User: The site on this DUF7698 domain-containing protein mixes aromatic side chains with charged groups and backbone available for hydrogen bonding. How can a binder cover the greasy parts while giving the polar ones suitable partners? The starting point is a 66-residue minibinder with two helices.

Target: MKEIKAFEEAKATGANFKESGINSTMYWAYERSKEAGNDTIDFSEVIWDYDIEPIVKACRAYGIDHITISSTFSGLIATLAEFEKQGCRIDGLTKVKTSFTDWQTGEKQILPAILVSI

Starting binder: SREIEIRRLKNDQEMLEDHLDDLRHKLRAEQASPHGSPQAIQRLQDHIKEATEMLEEVERELEEAQ

The predicted pose of the binder on its target:
Amino acid sequence: MKEIKAFEEAKATGANFKESGINSTMYWAYERSKEAGNDTIDFSEVIWDYDIEPIVKACRAYGIDHITISSTFSGLIATLAEFEKQGCRIDGLTKVKTSFTDWQTGEKQILPAILVSI
Amino acid sequence: SREIEIRRLKNDQEMLEDHLDDLRHKLRAEQASPHGSPQAIQRLQDHIKEATEMLEEVERELEEAQ
Repeated sequence: MKEIKAFEEAKATGANFKESGINSTMYWAYERSKEAGNDTIDFSEVIWDYDIEPIVKACRAYGIDHITISSTFSGLIATLAEFEKQGCRIDGLTKVKTSFTDWQTGEKQILPAILVSI
Repeated sequence: SREIEIRRLKNDQEMLEDHLDDLRHKLRAEQASPHGSPQAIQRLQDHIKEATEMLEEVERELEEAQ
């Protein structure tokens, strides 16, 4: 909720997110998290090393204290190590809504995610 | 105002184009990996389709506003 509101306020003023250092992976994760009804930005896609410093910097700039990662891509361990290198903590598991719909029930899927404290 | 709306749409267009380039790059890498995740591949493909549809809508809105 709080984290998503910070992005909404910046977007409402016509901010150029690219010039402010917000990369497309973070912007898209914000949009999908909003669509899913999450209070927290969840990264459900691949996050590579070049994404992490911009993500951490943006989180600190907007007062975002934590994010989640629901993706199970092949480079996940390296990504988590890079978050720790940037001063973040891996705080265990939580559950998040995804923007993907369970085709059997028609409801948003709820998946486990790694909690990362910024 | 109309100028603010055009600025927002151009920002959205730029972010979607950058995101699509990044998604395609990551998809190619995950597909080429011997340890590639079928879940990640499917999510990337779905996201590329959705982002493409969003980009087309933004482009239509920009044409109408300009």

Expert: Each variant can be compared with the working design, meaning the best one so far. All structures and binding effects here are computed predictions, not measurements.

User: The first variant is Lys26Arg/Gln39Leu/His47Arg. Binder Lys26 contacts target Thr25, Val46, Trp48 and Asp51, Gln39 hydrogen-bonds to target Thr72, and His47 to target Arg32 and Glu45. Gain, loss or no change?

Expert: A large predicted loss. The binder has no reliable placement. Arginine's broad charged end may fit poorly at either position, but no edit can be singled out.

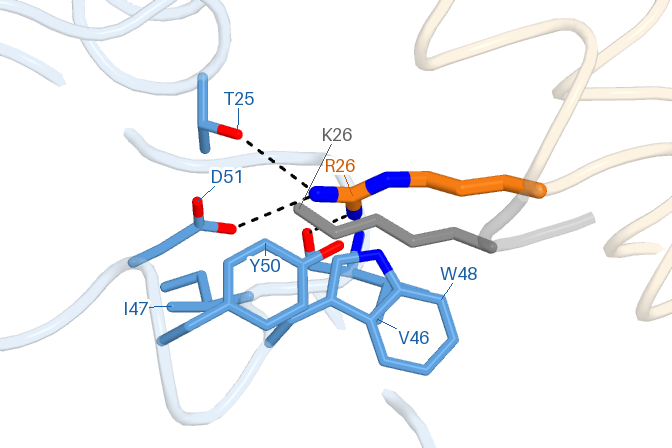
Lys26Arg, with the old side chain gray, the new one orange, and target residues including Val46, Trp48 and Asp51 blue. The close-ups each come from a single predicted structure, whose polar contacts are dashed; the text follows the consensus of the predictions, so the two can differ.

User: Binder His47 also rests against target Phe100, and Met54 against target Trp28. Is His47Met/Met54Leu harmful or helpful?

Expert: Helpful, the prediction suggests, and both edits enter the working design. Met47 gives up the hydrogen bonds but lies against target Arg32, Ser44, Glu45 and Phe100, while Leu54 makes no lasting contact. Flexible methionine may fit this patch well, though either edit could be responsible.

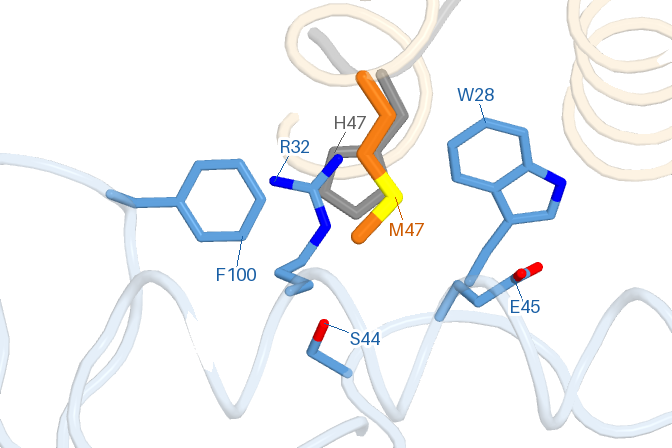
His47Met beside target Arg32, Ser44, Glu45 and Phe100.

User: Binder Gln39 hydrogen-bonds to target Ser70 and Thr72, and Arg43 to target Ser44 and Ser70. Does Gln39Arg/Arg43Ser reduce affinity?

Expert: Yes, predicted affinity falls sharply, and no convincing complex forms. Disturbing both sets of hydrogen bonds together may loosen the second helix's hold.

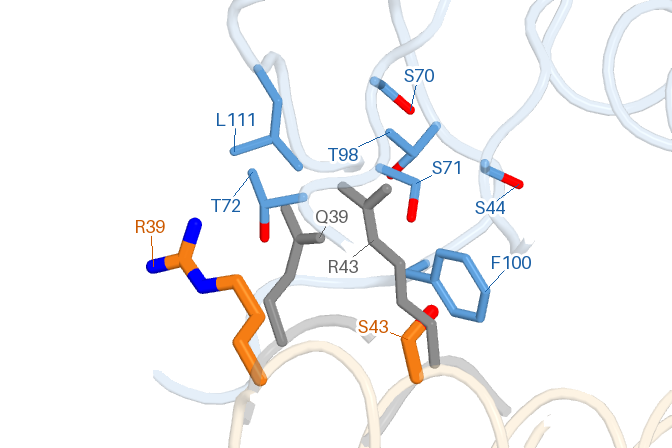
Arg43Ser and Gln39Arg overlaid on the earlier pose, near target Ser44, Ser70 and Thr72.

User: Binder Glu14 has no regular partner, Ala29 touches target Trp48, and Glu30 meets target Phe73 and Ser74. Gain, loss or no change from Glu14Arg/Ala29Glu/Glu30His?

Expert: A large computed loss, leaving the binding geometry uncertain. A carboxylate may be unwelcome against the tryptophan, and histidine may not replace glutamate's hydrogen bonds to the serine.

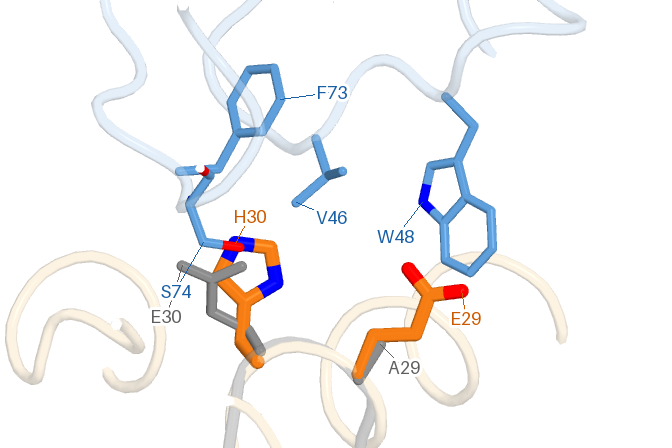
Glu30His and Ala29Glu overlaid on the earlier pose, near target Trp48, Phe73 and Ser74.

User: Binder Asp18 grazes target Lys18, loop residue Ser37 hydrogen-bonds to target Thr72, and Arg43 holds the two target serines. Is Asp18Glu/Ser37Phe/Arg43Glu harmful or helpful?

Expert: Very harmful, by prediction, with no dependable pose. Reversing the charge at 43 while removing the loop's hydroxyl could disrupt this polar region.

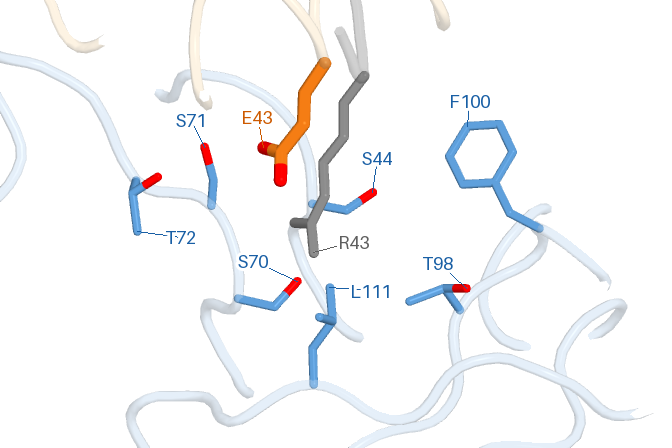
Arg43Glu beside target Ser44, Ser70 and Phe100.

User: Binder Arg8 brushes target Lys11 and Ala12, Ala40 touches target Phe73, and Met47 lies by target Arg32 and Glu45. Does Arg8Met/Ala40Gln/Met47Arg reduce affinity?

Expert: Yes, modelled affinity drops steeply, and the binder shifts. Met8 settles against the lysine and alanine, while Gln40 makes only glancing contacts. Arg47 forms a salt bridge with target Glu45 but approaches target Arg32, so repulsion may offset the attraction.

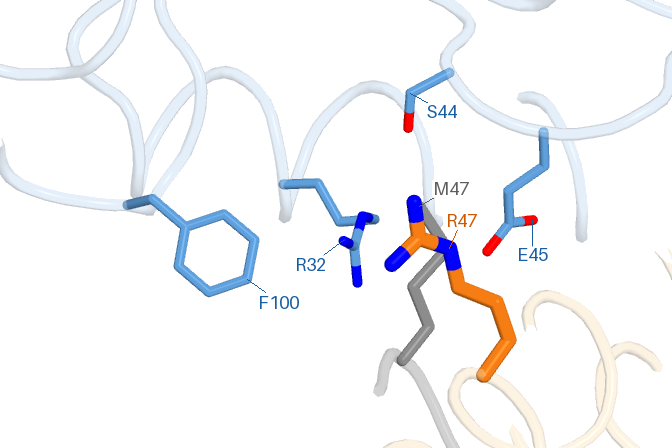
Met47Arg beside target Arg32 and Glu45.

User: Arg8Gln/Arg43Ser changes the binder arginine that skims target Lys11 and the one bonded to target Ser44 and Ser70. Gain, loss or no change?

Expert: A large predicted loss, without a trustworthy placement. Arg43's hydrogen bonds may matter in this particular design, but Gln8 could also be responsible.

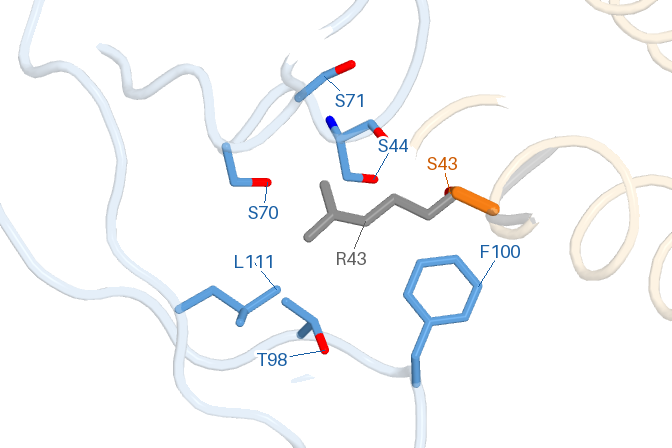
Arg43Ser overlaid on the earlier pose, near target Ser44, Ser70 and Phe100.

User: Binder His19 leans on target Trp28, while Arg43 and Met47 both touch target Ser44 and Phe100. Is His19Phe/Arg43Ser/Met47His harmful or helpful?

Expert: Very helpful, according to the prediction. All three join Leu54 in the working design. Phe19 fits against target Ser24, Trp28 and Glu45. The restored His47 touches target Trp28 and Glu45 and hydrogen-bonds to target Ser44, while Ser43 hardly reaches the target. The more hydrophobic phenyl ring may cover the tryptophan better, and the small serine may leave room for histidine. Arg43Ser also appeared in two losses, so the combination seems to matter.

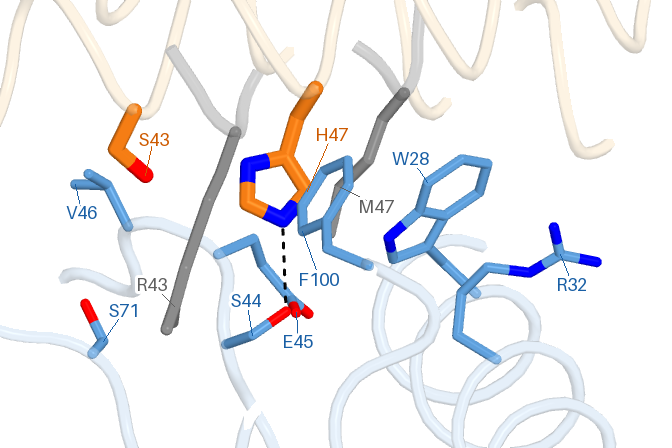
Met47His and Arg43Ser beside target Trp28, Ser44 and Glu45.

User: Binder Phe19 now covers target Trp28, Lys26 bonds to target Asp51 and the Val46 backbone, and Glu30 grazes target Trp48 and Ser74. Does Phe19Val/Lys26Thr/Glu30Ile reduce affinity?

Expert: Yes, expected affinity falls greatly, and no clear pose emerges. Valine and threonine probably cannot reach the old partners, and all three replacements are beta-branched, which helices tend to disfavor.

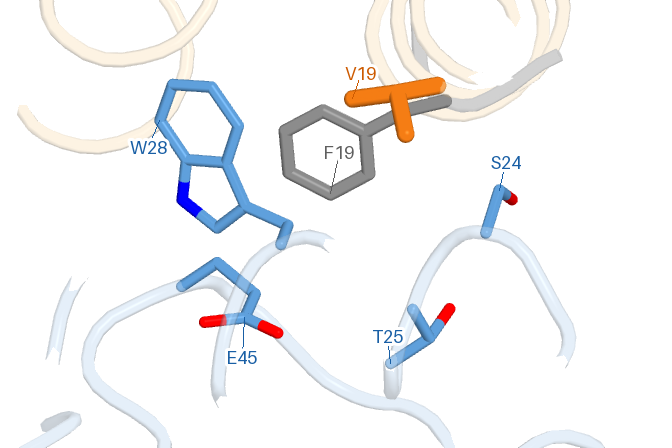
Phe19Val overlaid on the earlier pose, near target Ser24, Trp28 and Glu45.

User: Binder Asp22 hydrogen-bonds to target Tyr50 but sits near the like-charged target Asp51, and Gln39 brushes target Thr72. Gain, loss or no change from Asp22Trp/Gln39His?

Expert: A large modelled loss. The binder moves, and neither new residue finds a steady partner. Tryptophan's bulk and the lost hydrogen bond may outweigh any relief from repulsion.

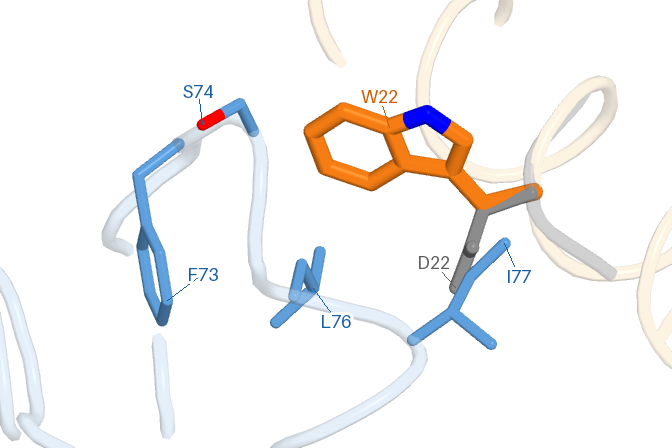
Asp22Trp near target Phe73, Ser74 and Leu76, with the old binder superposed on the new pose.

User: Binder Met15 nestles among target Phe17, Lys18, Ser24 and Tyr27, Asp22 bonds to target Tyr50, and Leu44 touches target Val46. Is Met15Gly/Asp22Asn/Leu44Val harmful or helpful?

Expert: Very harmful, as computed, with the placement unresolved. Trimming two hydrophobic side chains without adding packing elsewhere is a plausible cause.

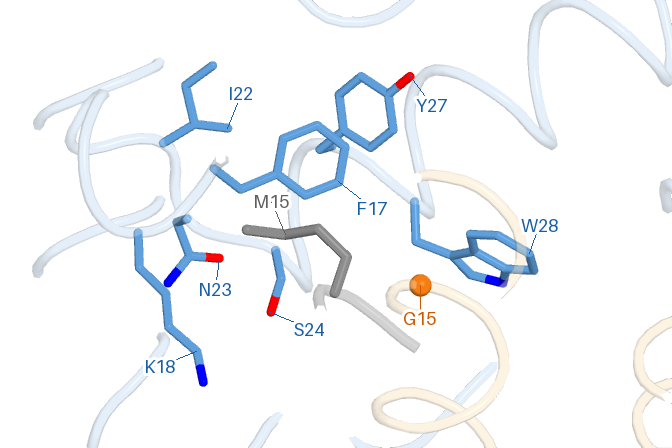
Met15Gly beside target Phe17, Lys18, Ser24 and Tyr27.

User: Binder Arg8, Ala40 and Leu54 now rest on target Lys11, Phe73 and Trp28, respectively. Does Arg8Gln/Ala40Val/Leu54Met reduce affinity?

Expert: Yes, predicted affinity is much lower. Gln8 adds a hydrogen bond to the lysine's backbone and Met54 keeps the tryptophan contact, but Val40 leaves the phenylalanine and only skims target Val46. Position 40 may need to stay small.

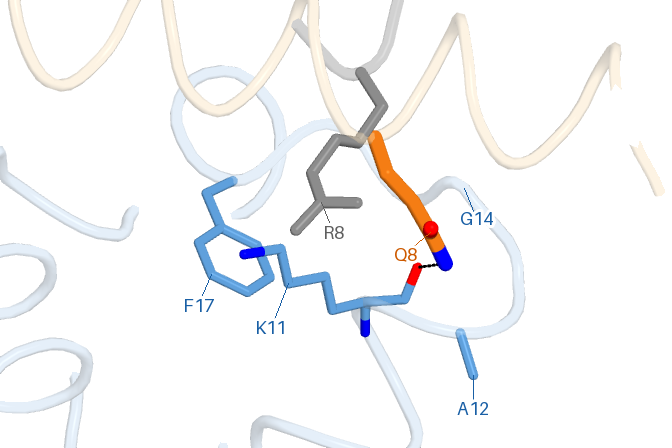
Arg8Gln beside target Lys11 and Ala12.

User: Binder Asn11 hydrogen-bonds to the backbone of target Gly14 and Ala15, and Phe19 sits against target Trp28. Gain, loss or no change from Asn11Leu/Phe19Tyr?

Expert: A large computed loss. Tyr19 keeps the tryptophan contact and hydrogen-bonds to target Arg32 and Glu45, but Leu11 disengages, and binder Ile4, Arg7 and Arg8 lose packing. Leucine's side chain cannot hydrogen-bond, which probably releases this end of the first helix.

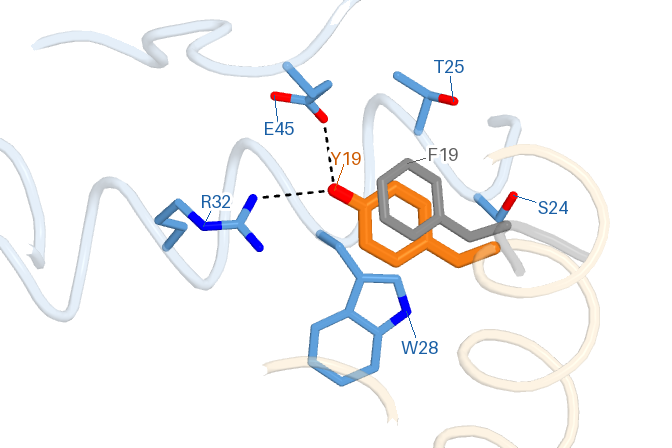
Phe19Tyr beside target Trp28, Arg32 and Glu45.

User: Binder Arg8 touches target Lys11, Ser37 grazes target Ser74, and Leu54 meets target Trp28. Is Arg8Lys/Ser37Phe/Leu54Ala harmful or helpful?

Expert: Harmful in the prediction, though less severely than the earlier losses. Lys8 bonds to the backbone of target Ala12, and Phe37 lies across target Thr72, Phe73 and Ser74. Ala54 no longer reaches the tryptophan, which may cost more than those contacts return.

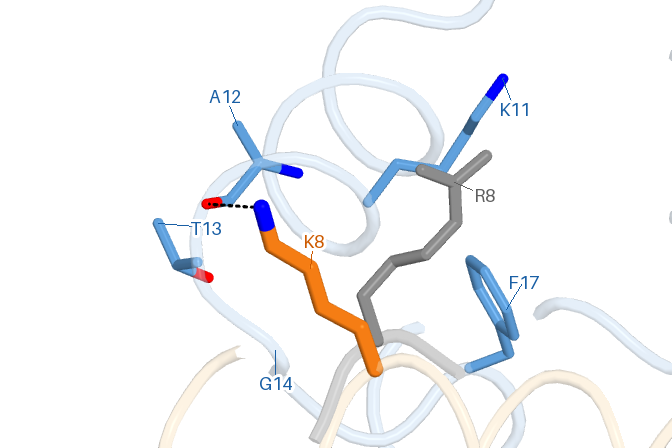
Arg8Lys beside target Lys11, Ala12 and Thr13.

User: Binder Asn11 and Lys26 both hydrogen-bond to target backbone, and Lys26 also pairs with target Asp51. Does Asn11Gln/Lys26Phe reduce affinity?

Expert: Yes, modelled affinity decreases greatly, with no credible docking. Phenylalanine cannot supply lysine's polar bonds, and glutamine's extra length may misplace the amide.

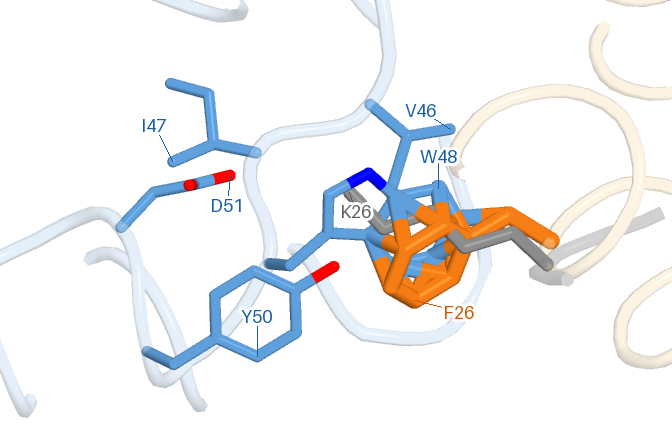
Lys26Phe beside target Val46, Trp48 and Asp51.

User: Binder Glu14 now bonds to target Asn16 and Lys18, and His47 contacts target Trp28, Ser44 and Glu45. Gain, loss or no change from Glu14Gly/His47Asp?

Expert: A large predicted loss. Gly14 has no stable contact, Asp47 only brushes the tryptophan and glutamate, and binder Leu54 loses its packing. Likely costs include the missing salt bridge to the lysine and an acid placed near target Glu45.

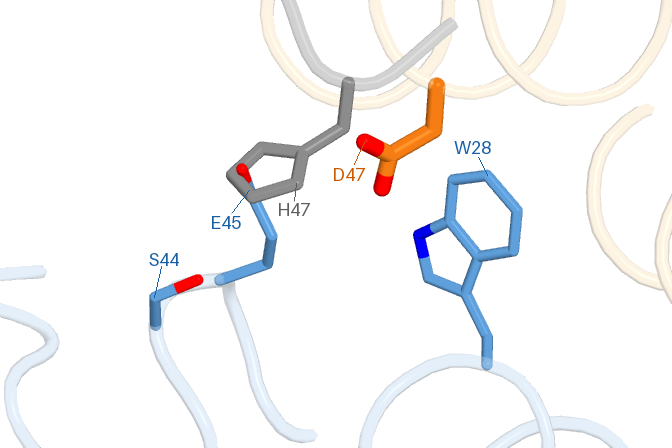
His47Asp beside target Trp28, Ser44 and Glu45.

User: Binder Met15 lies against target Phe17 and Tyr27, and Ala40 against target Phe73. Is Met15Leu/Ala40Tyr harmful or helpful?

Expert: Very harmful, as modelled. The binder is displaced, and neither replacement holds a contact. Tyrosine may be too large for alanine's place, and branched leucine may fit differently from methionine.

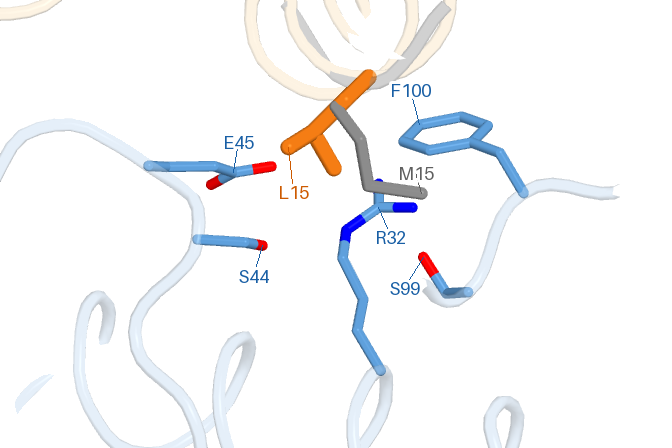
Met15Leu near target Arg32, Glu45 and Phe100, with the old binder superposed on the new pose.

User: Binder Arg8 touches target Lys11, Asp18 forms a salt bridge with target Lys18, and His25 skims target Trp48 and Tyr50. Does Arg8Tyr/Asp18Gln/His25Leu reduce affinity?

Expert: Yes, computed affinity drops sharply. In an altered pose, Tyr8 meets target Ala12, Gln18 grazes target Phe17 and Lys18, and Leu25 has no consistent partner. Losing the salt bridge may contribute.

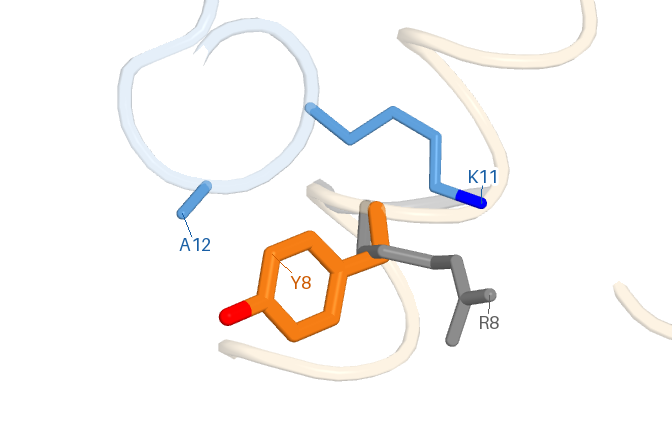
Arg8Tyr near target Lys11 and Ala12, with the old binder superposed on the new pose.

User: Binder Asp12 hydrogen-bonds to target Tyr27, Met15 lies against that same residue, and Phe19 covers target Trp28. Gain, loss or no change from Asp12Phe/Met15Gly/Phe19Tyr?

Expert: Essentially no predicted change, so the working design stays. The pose shifts, with Phe12 against target Gly14, Ala15 and Trp28, Gly15 scarcely in contact, and Tyr19 hydrogen-bonded to target Arg32 and Glu45. These new contacts may compensate for the missing methionine.

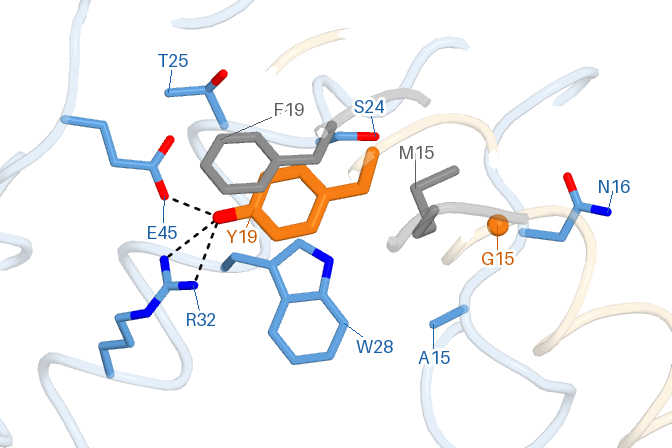
Phe19Tyr and Met15Gly beside target Ala15, Trp28, Arg32 and Glu45.

User: Which design comes out best overall?

Expert: The one carrying His19Phe/Arg43Ser/Met54Leu relative to the start, with position 47 back at histidine. Its interface is confidently modelled and predicted to be far better than the original.

Final binder: SREIEIRRLKNDQEMLEDFLDDLRHKLRAEQASPHGSPQAIQSLQDHIKEATELLEEVERELEEAQ

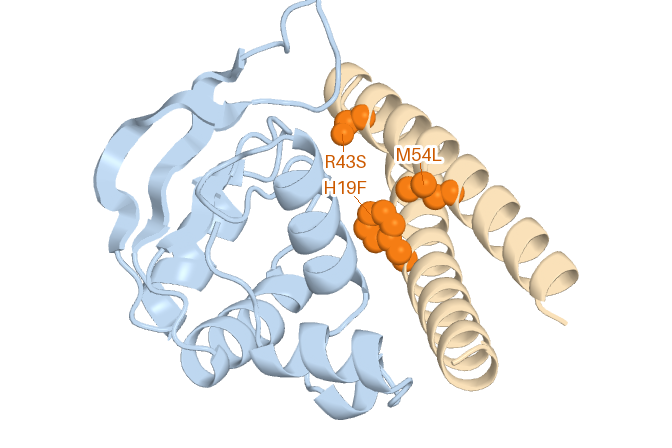
The final complex, with the target pale blue, the binder pale orange, and the side chains changed by His19Phe/Arg43Ser/Met54Leu as orange spheres.

User: What does this target want from a binder?

Expert: The predictions favor hydrophobic cover around target Trp28, from binder Phe19, Leu16, Ala51 and Leu54, with Met15 on the neighboring patch. Around that, they favor well-placed polar groups on the binder: Asn11 for the target backbone, acids at 14 and 18 for target Lys18, Asp22 for target Tyr50, and Lys26 for target Val46 and Asp51. Binder position 47 suits histidine or methionine, depending on its neighbors, and position 40 suits a small alanine.

They disfavor arginine or aspartate at 47, bulk at 22 or 40, and replacing Asn11 or Lys26. Every variant combines edits, so these preferences are inferences, and shortening Arg43 or Met15 appears tolerable only alongside suitable changes elsewhere.